# Fitting a Nanobody to a Helical Site on an slr1659 Superfamily Regulator

A binder for this site on an slr1659 superfamily regulator had to meet several kinds of chemistry at once. The largely helical surface placed nonpolar leucine, valine and methionine side chains beside hydroxyl groups and charged residues. Covering nonpolar groups generally favors binding, whereas covering polar ones costs energy unless the partner replaces their interactions with water.

Target sequence: MEVRETEAVVRFSPETATVYFSGALRLANVKAYDNVAKLLHAAAAQVGEQPLVLDFKELKFLNSSGITALSLFVVGARKAGKPQLKLVGSKATAWQQKSLANFQMLWKEVPLVIE

Starting nanobody sequence: DVQLVESGGGLVQAGGSLRLSCAASGFSKNVLIEYWGRQAPGKGREWVSGISREEGRTAYASSVKGRFTISRDNAKNTLYLQMNNLKPEDTALYYCVKGPFITFDPDEPADDYHYWGQGTQVTVSS

The predicted pose of the binder on its target:
Amino acid sequence: MEVRETEAVVRFSPETATVYFSGALRLANVKAYDNVAKLLHAAAAQVGEQPLVLDFKELKFLNSSGITALSLFVVGARKAGKPQLKLVGSKATAWQQKSLANFQMLWKEVPLVIE
Amino acid sequence: DVQLVESGGGLVQAGGSLRLSCAASGFSKNVLIEYWGRQAPGKGREWVSGISREEGRTAYASSVKGRFTISRDNAKNTLYLQMNNLKPEDTALYYCVKGPFITFDPDEPADDYHYWGQGTQVTVSS
Repeated sequence: MEVRETEAVVRFSPETATVYFSGALRLANVKAYDNVAKLLHAAAAQVGEQPLVLDFKELKFLNSSGITALSLFVVGARKAGKPQLKLVGSKATAWQQKSLANFQMLWKEVPLVIE
Repeated sequence: DVQLVESGGGLVQAGGSLRLSCAASGFSKNVLIEYWGRQAPGKGREWVSGISREEGRTAYASSVKGRFTISRDNAKNTLYLQMNNLKPEDTALYYCVKGPFITFDPDEPADDYHYWGQGTQVTVSS
């Protein structure tokens, strides 16, 4: 499964149970992220009881609408009790350290790894 | 549309207490976190404390932990900040924010669903 935008790609790999984000996500509003949200939900359904990994290491930029869309997905997963999530980011990208910590306020137990 | 109105600021001596309120009206969309920020004269904005809407999880900046308490009254749609043992360095314009995540920088790309109050001044004399 894959969503291609002008400057970004979001791809789910069933083999690694991982959604890979790359490029720059600058969509105009939360509704414009609907295809990304659909990919995330479909990936969540496909991994079953295996943790779903969200890998941001190659995502250079994520705007406020994108952070909102991801926050809604994270809260939804917590409320449903599935999937278990793991968030992976990069020390090289300043937006990630600040923004990924926000997800732990929404879900205290969510694993977050900054590499 | 949402309006946020802060109140409870004022002049207080060091060691004193104030309670800030942030009353909200209107419909808000995608609000997951409510928080207080502050800005001292000539300084950047600083996050002070936040609370998650559904779980009531609270967090505090290290500079205020143990002295400030954030709380929320859902029936009144009002966010509070109880500030005890105030110090001159707490002097700032205090503002409330509601949104899907905590942000420090209004220069971030398009701020969908963040609602900002105008602020209430807190001045702590020595």

All structures and changes in binding were computed, not measured. Each mutant was compared with the template, meaning the best design up to that point. Residues are numbered sequentially along each chain rather than by an antibody scheme, and they belong to the binder unless assigned to the target.

## 1. p.Leu32Tyr + p.Gly50Leu

Leu32, in the first binding loop (CDR1), rested on target Ser71, Leu72, Val75 and Leu106, while Gly50 in CDR2 grazed target Met105. In comparison to the template, this mutant showed a predicted loss of affinity and was set aside. Its position on the target was uncertain. Tyrosine may have pushed a hydroxyl into a largely nonpolar patch, or leucine may have lacked room where glycine had been.

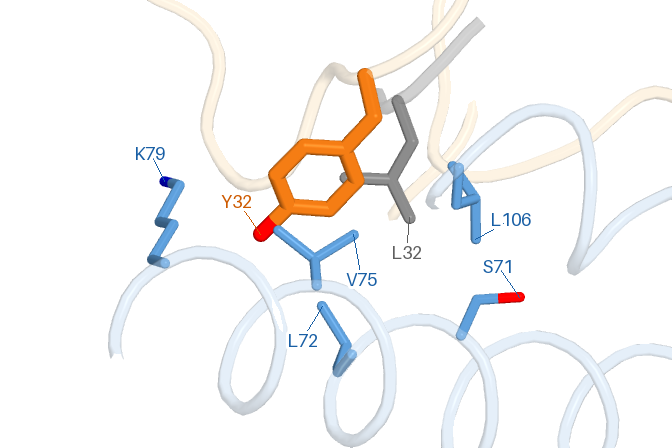
The p.Leu32Tyr edit near target Ser71, Leu72, Val75 and Leu106, with the old side chain gray, the new one orange and target residues blue. Here and below, any dashes link polar atoms that lie close in one sampled model; only those that persist from model to model count as bonds in the text.

## 2. p.Glu54Leu + p.Phe101Met

Glu54 in CDR2 formed salt bridges with target Arg78 and Lys79, and Phe101 in CDR3 lay against target Ser64, Ile67 and Asn102. After these edits, the binder was expected to bind more loosely, so the template stood. No reliable binding geometry emerged. Either removing the charge or trading a rigid ring for a flexible chain could have been responsible.

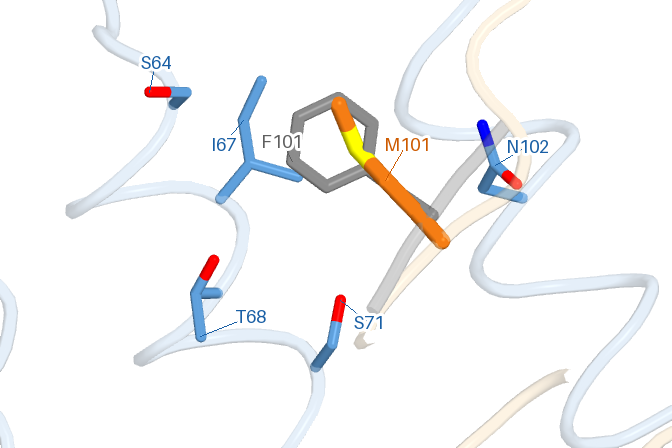
The p.Phe101Met edit beside target Ser64, Ile67, Thr68 and Asn102.

## 3. p.Ile51Val + p.Phe101Leu

Ile51 in CDR2 only brushed target Met105, whereas Phe101 met target Ser64, Ile67 and Asn102. Relative to the template, the pair made a poorer predicted binder, which was dropped. The complex could not be modelled with confidence. Branched leucine may have fitted less well than a flat ring, although shortening residue 51 could also have loosened CDR2.

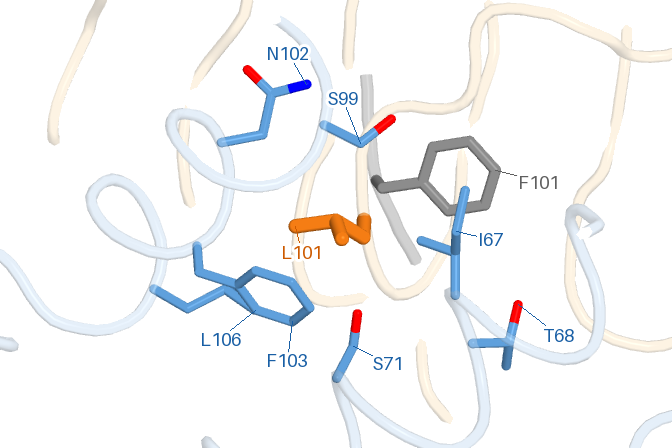
The p.Phe101Leu edit among target Ile67, Thr68, Ser71 and Asn102.

## 4. p.Phe101Thr + p.Tyr113Ile

These edits removed two CDR3 rings: Phe101, beside target Ser64, Ile67 and Asn102, and Tyr113, which covered target Val30 and Thr68. Their computed effect on binding was strongly detrimental, and neither was kept. The new contacts were uncertain, but two smaller side chains probably could not replace so much aromatic surface.

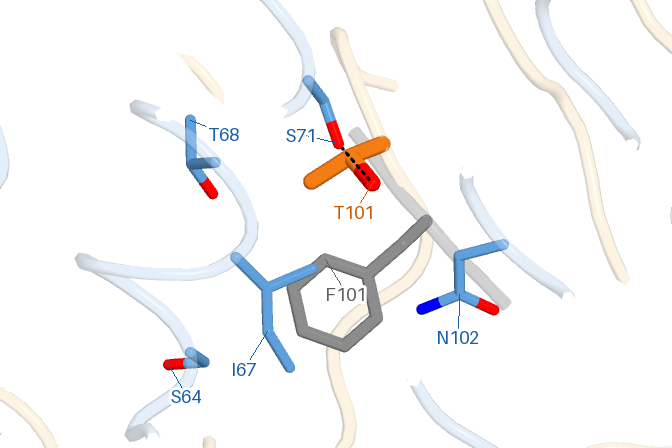
The p.Phe101Thr edit with target Ser64, Ile67, Thr68 and Asn102.

## 5. p.Leu32Phe + p.Glu54Ile

Leu32 sat on target Ser71, Leu72, Val75 and Leu106, and Glu54 paired with target Arg78 and Lys79. Compared with the template, this mutant showed a predicted gain in affinity and became the new template.

Phe32 met the same four residues with a larger surface. Ile54 gave up the salt bridges and lay against target Val75, Arg78 and Leu106. Nearby, Ser52 gained contact with target Met105, including a hydrogen bond to its backbone, and Glu55 reached target Leu106, while Arg57 lost its salt bridge to target Glu109. Fuller coverage of the nonpolar patch plausibly explained the gain, though either edit could have supplied it.

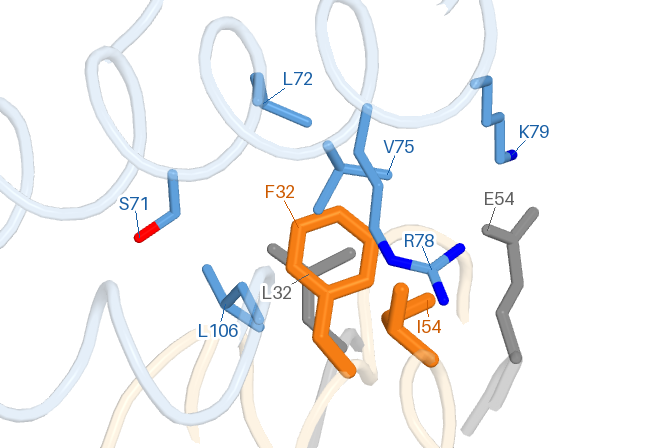
The p.Leu32Phe + p.Glu54Ile edits with target Leu72, Val75, Arg78, Lys79 and Leu106.

## 6. p.Ser52Asp + p.Glu55Ile

In CDR2, Ser52 hydrogen-bonded to the backbone of target Met105. Glu55 formed a salt bridge with target Arg78, touched target Leu106, Trp107 and Lys108, and bonded to that lysine's backbone, despite lying near the like charge of target Glu109. After the edits, binding was expected to be much looser, and the template was retained. No dependable structure resulted. Aspartate cannot ordinarily donate a hydrogen bond as serine does, and isoleucine cannot pair with arginine, so either may have disrupted this polar network.

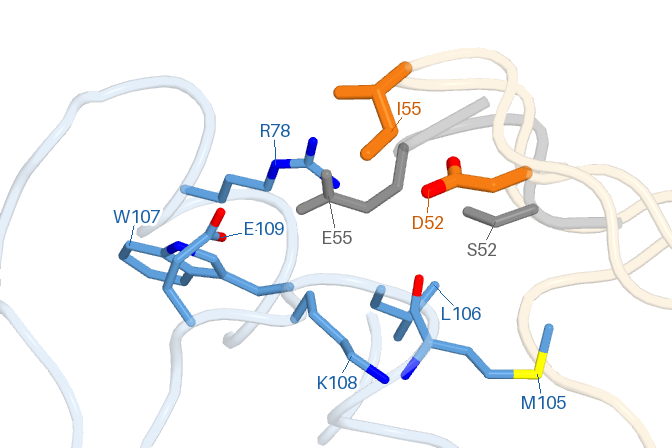
The p.Ser52Asp + p.Glu55Ile edits near target Arg78 and Met105 through Glu109.

## 7. p.Asn30Thr + p.Ile33Tyr

In CDR1, Asn30 touched target Leu72, and Ile33 nestled against target Met105 and Leu106. Relative to the template, these edits made a far poorer predicted binder and were discarded. The mutant could not be placed reliably. Crowding by the bulky tyrosine was one possible cause, but the threonine could not be excluded.

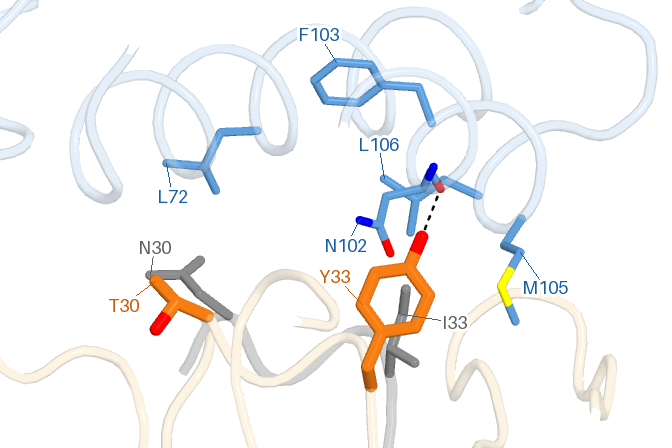
The p.Asn30Thr + p.Ile33Tyr edits with target Leu72, Asn102, Met105 and Leu106.

## 8. p.Ile54Glu + p.Phe104Tyr

Ile54 contacted target Val75, Arg78 and Leu106, and Phe104 in CDR3 leaned on target Lys98. The modelled effect of the edits was favorable, and this mutant became the template.

The restored Glu54 again bridged to target Arg78 and Lys79, Tyr104 kept the lysine contact, and Arg57 now touched target Met105. Charge pairing, the added hydroxyl or both may have helped. Since Ile54 proved dispensable, Phe32 seemed the likelier source of the gain in mutant 5, although it was never tested alone.

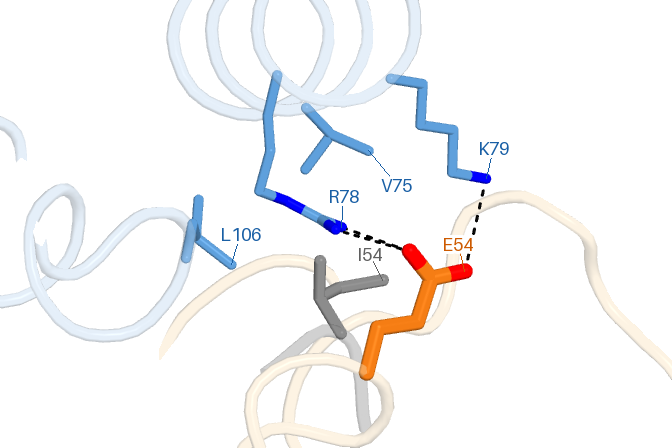
The p.Ile54Glu edit beside target Val75, Arg78, Lys79 and Leu106.

## 9. p.Phe101His

Phe101 lay against target Ser64, Ile67 and Asn102. In comparison to the template, the binder carrying histidine showed a predicted gain in affinity, and the edit was carried forward.

His101 still touched target Ser64 and Ile67, and it added hydrogen bonds to the target's Ser64 backbone and Thr68. Asp111 also gained contact with target Val30 and Ser65. Histidine probably suited this partly polar surface because it kept a flat ring while supplying nitrogen atoms for hydrogen bonding.

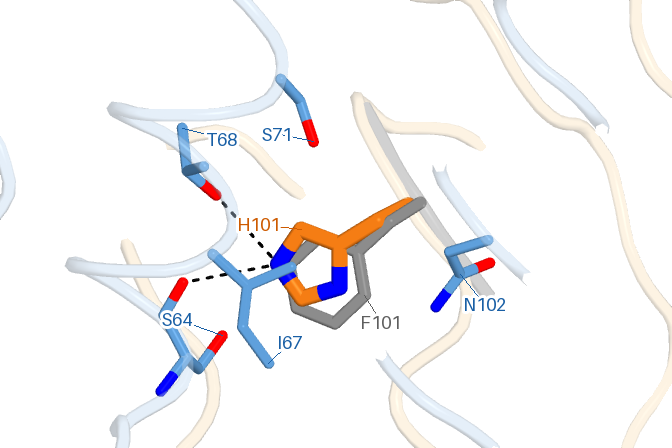
The p.Phe101His edit among target Ser64, Ile67, Thr68 and Asn102.

## 10. p.Arg57Val

Arg57 in CDR2 stretched across target Met105 and Lys108. After the edit, the binder was expected to bind far more loosely, so the template stayed. The nanobody adopted a different placement, with Val57 against target Trp95. The loss may therefore have reflected a rearranged interface more than any single contact.

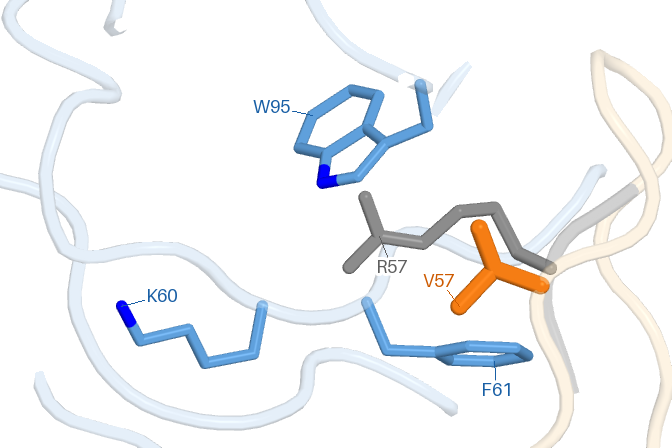
The p.Arg57Val edit near target Lys60, Phe61 and Trp95, with the old binder superimposed on the new placement.

## 11. p.Phe32Leu + p.Arg53Glu

Phe32 covered target Ser71, Leu72, Val75 and Leu106, while Arg53 in CDR2 had no persistent target contact. Relative to the template, the pair made a much poorer predicted binder and was not kept.

Leu32 reached the same four residues, and Glu53 found no steady partner. However, Ser52 lost its hydrogen bond to target Met105, and Glu55 left target Leu106. Both contacts had appeared in mutant 5, suggesting that Phe32 helped seat CDR2, though the charge reversal could also have contributed.

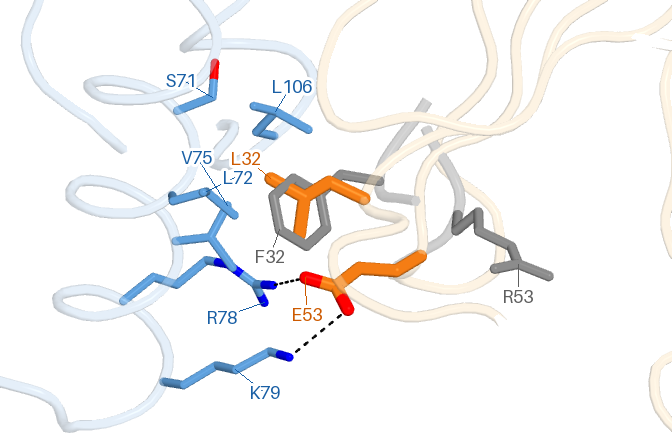
The p.Phe32Leu + p.Arg53Glu edits with target Ser71, Leu72, Val75, Arg78 and Leu106.

## 12. p.Pro100Leu + p.Tyr104Gln

In CDR3, Pro100 rested on target Thr68 and Tyr104 on target Lys98. The computed effect of replacing both was strongly detrimental, leaving the template unchanged.

Leu100 contacted target Ser71 and Leu72 instead, and Gln104 hydrogen-bonded to target Ser99. Target Leu72 gained contact with Tyr113 but lost Asn30 and Phe32, and the Ser52 hydrogen bond disappeared. The altered CDR3, lacking its rigid proline, may have intruded on surface that CDR1 had occupied.

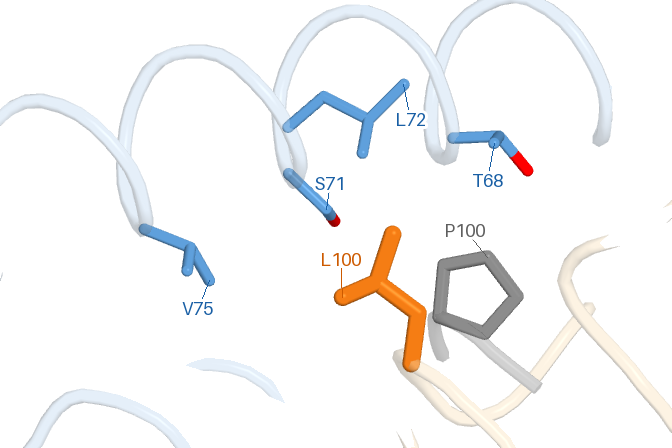
The p.Pro100Leu edit beside target Thr68, Ser71, Leu72 and Val75.

## 13. p.Ala110Thr

Ala110 in CDR3 made only glancing contact with target Ser64. Compared with the template, the mutant showed essentially no change in predicted affinity, and alanine was retained. Thr110 was equally peripheral, which probably explained the tolerance, although Glu55 no longer lay as closely against target Arg78.

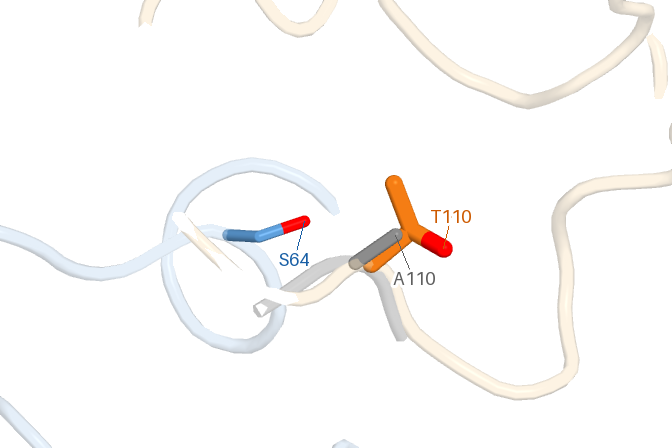
The p.Ala110Thr edit near target Ser64.

## 14. p.Ile102Glu

Ile102 in CDR3 used its backbone to hydrogen-bond with target Asn102. After the edit, binding was expected to be much looser, and the mutant was set aside. Its contacts could not be assigned reliably. Glutamate has the same backbone groups, so the penalty presumably came from added charge or lost nonpolar bulk.

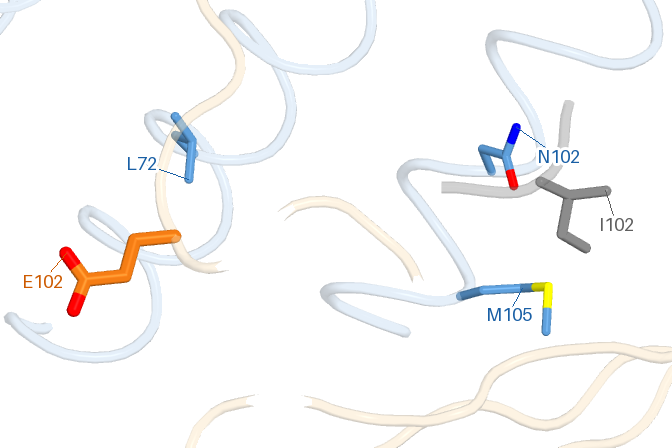
The p.Ile102Glu edit near target Leu72, Asn102 and Met105, with the mutant superimposed on the template's placement.

## 15. p.Tyr104Leu

The ring of Tyr104 lay against target Lys98. Relative to the template, leucine made a poorer predicted binder, so tyrosine remained. Leu104 held no lasting target contact. Glu54 also eased away from target Arg78, Glu55 left target Leu106, and Asp111 lost a hydrogen bond to target Ser64. Both phenylalanine and tyrosine had reached the lysine, whereas leucine and glutamine had not, suggesting that this contact needed a ring's length and flat face.

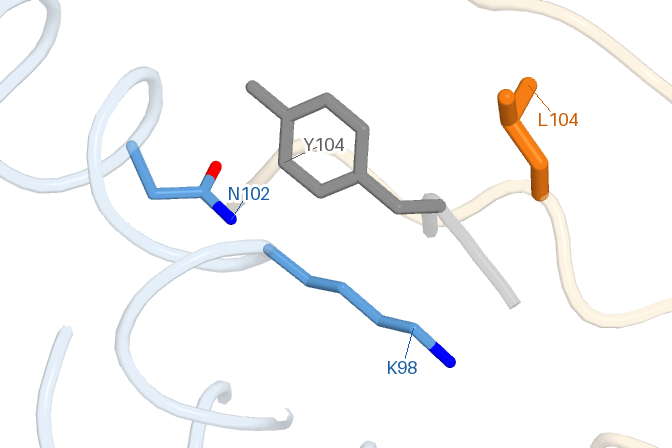
The p.Tyr104Leu edit with target Lys98 and Asn102.

## 16. p.Arg57Val + p.Thr103Ile

Arg57 contacted target Met105 and Lys108, while Thr103 in CDR3 scarcely reached target Ser64. The predicted effect of the pair was favorable, and both edits entered the template.

Val57 kept both of arginine's contacts without putting a positive charge beside the lysine. Ile103 remained marginal, and Asp111 lost contact with target Val30 and Ser65. Because p.Arg57Val alone had fared badly on the same template in mutant 10, Ile103 made the difference when valine was present. Its contacts did not explain why, though an influence on CDR3 shape was possible.

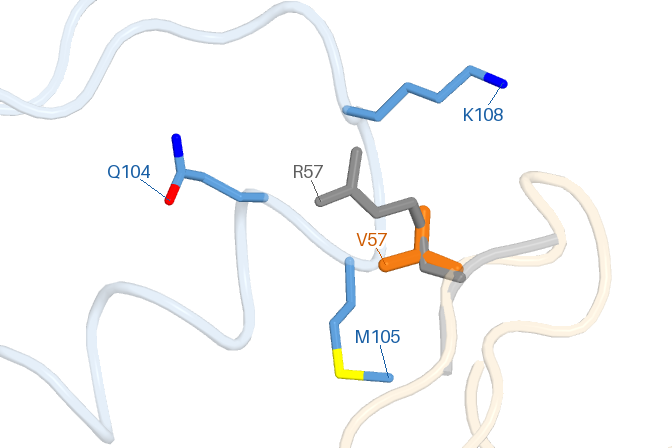
The p.Arg57Val edit beside target Gln104, Met105 and Lys108.

## 17. p.Phe32Gly + p.His101Leu

Phe32 covered target Ser71, Leu72, Val75 and Leu106. His101 hydrogen-bonded to target Ser64 and Thr68 and touched target Ile67 and Asn102. In comparison to the template, this mutant showed a large predicted loss of affinity and was discarded. No trustworthy arrangement emerged. Glycine offered no side chain and leucine no polar group, so two parts of the interface probably weakened together.

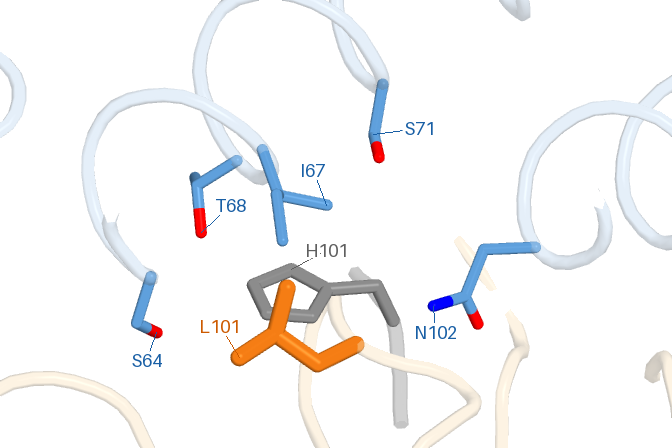
The p.His101Leu edit near target Ser64, Ile67, Thr68 and Asn102, with the mutant superimposed on the template's placement.

## The resulting design and the site's preferences

Mutant 16 was the best design overall, with far better predicted binding than the starting nanobody and a confidently modelled interface. It carried p.Leu32Phe + p.Arg57Val + p.Phe101His + p.Thr103Ile + p.Phe104Tyr.

Final sequence: DVQLVESGGGLVQAGGSLRLSCAASGFSKNVFIEYWGRQAPGKGREWVSGISREEGVTAYASSVKGRFTISRDNAKNTLYLQMNNLKPEDTALYYCVKGPHIIYDPDEPADDYHYWGQGTQVTVSS

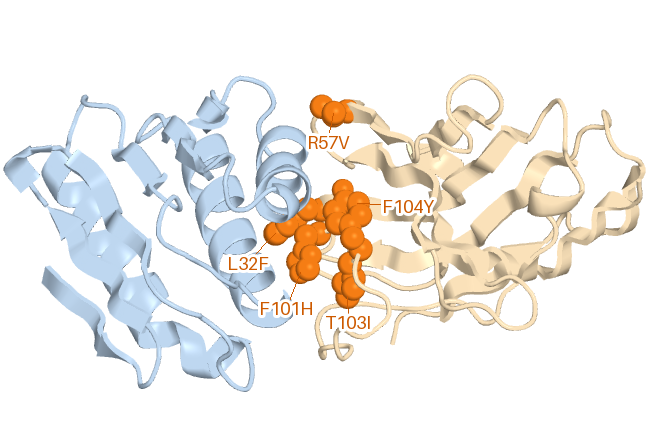
The final complex, with the target pale blue, the binder pale orange and side chains that differ from the start shown as orange spheres.

The predictions favored nonpolar side chains over target Leu72, Val75, Met105 and Leu106, supplied by phenylalanine at binder position 32 and isoleucine at 33. Beside that patch, they favored designs with a small hydrogen-bond donor at 52 and acidic residues at 54 and 55, facing the target's Arg78 and Lys79 region. Valine at 57 was favored only alongside isoleucine at 103. In CDR3, the clearest preferences were a hydrogen-bonding ring at 101 for target Ser64 and Thr68, and an aromatic ring at 104 for target Lys98, with Pro100 and Tyr113 retained around target Thr68.

Single edits argued against a negative charge at 102 and against leucine at 104. Paired edits, whose individual effects remained uncertain, argued against shrinking residue 32, placing tyrosine at 32 or 33, making 52 or 53 acidic, and giving up the rings at 100, 101 or 113.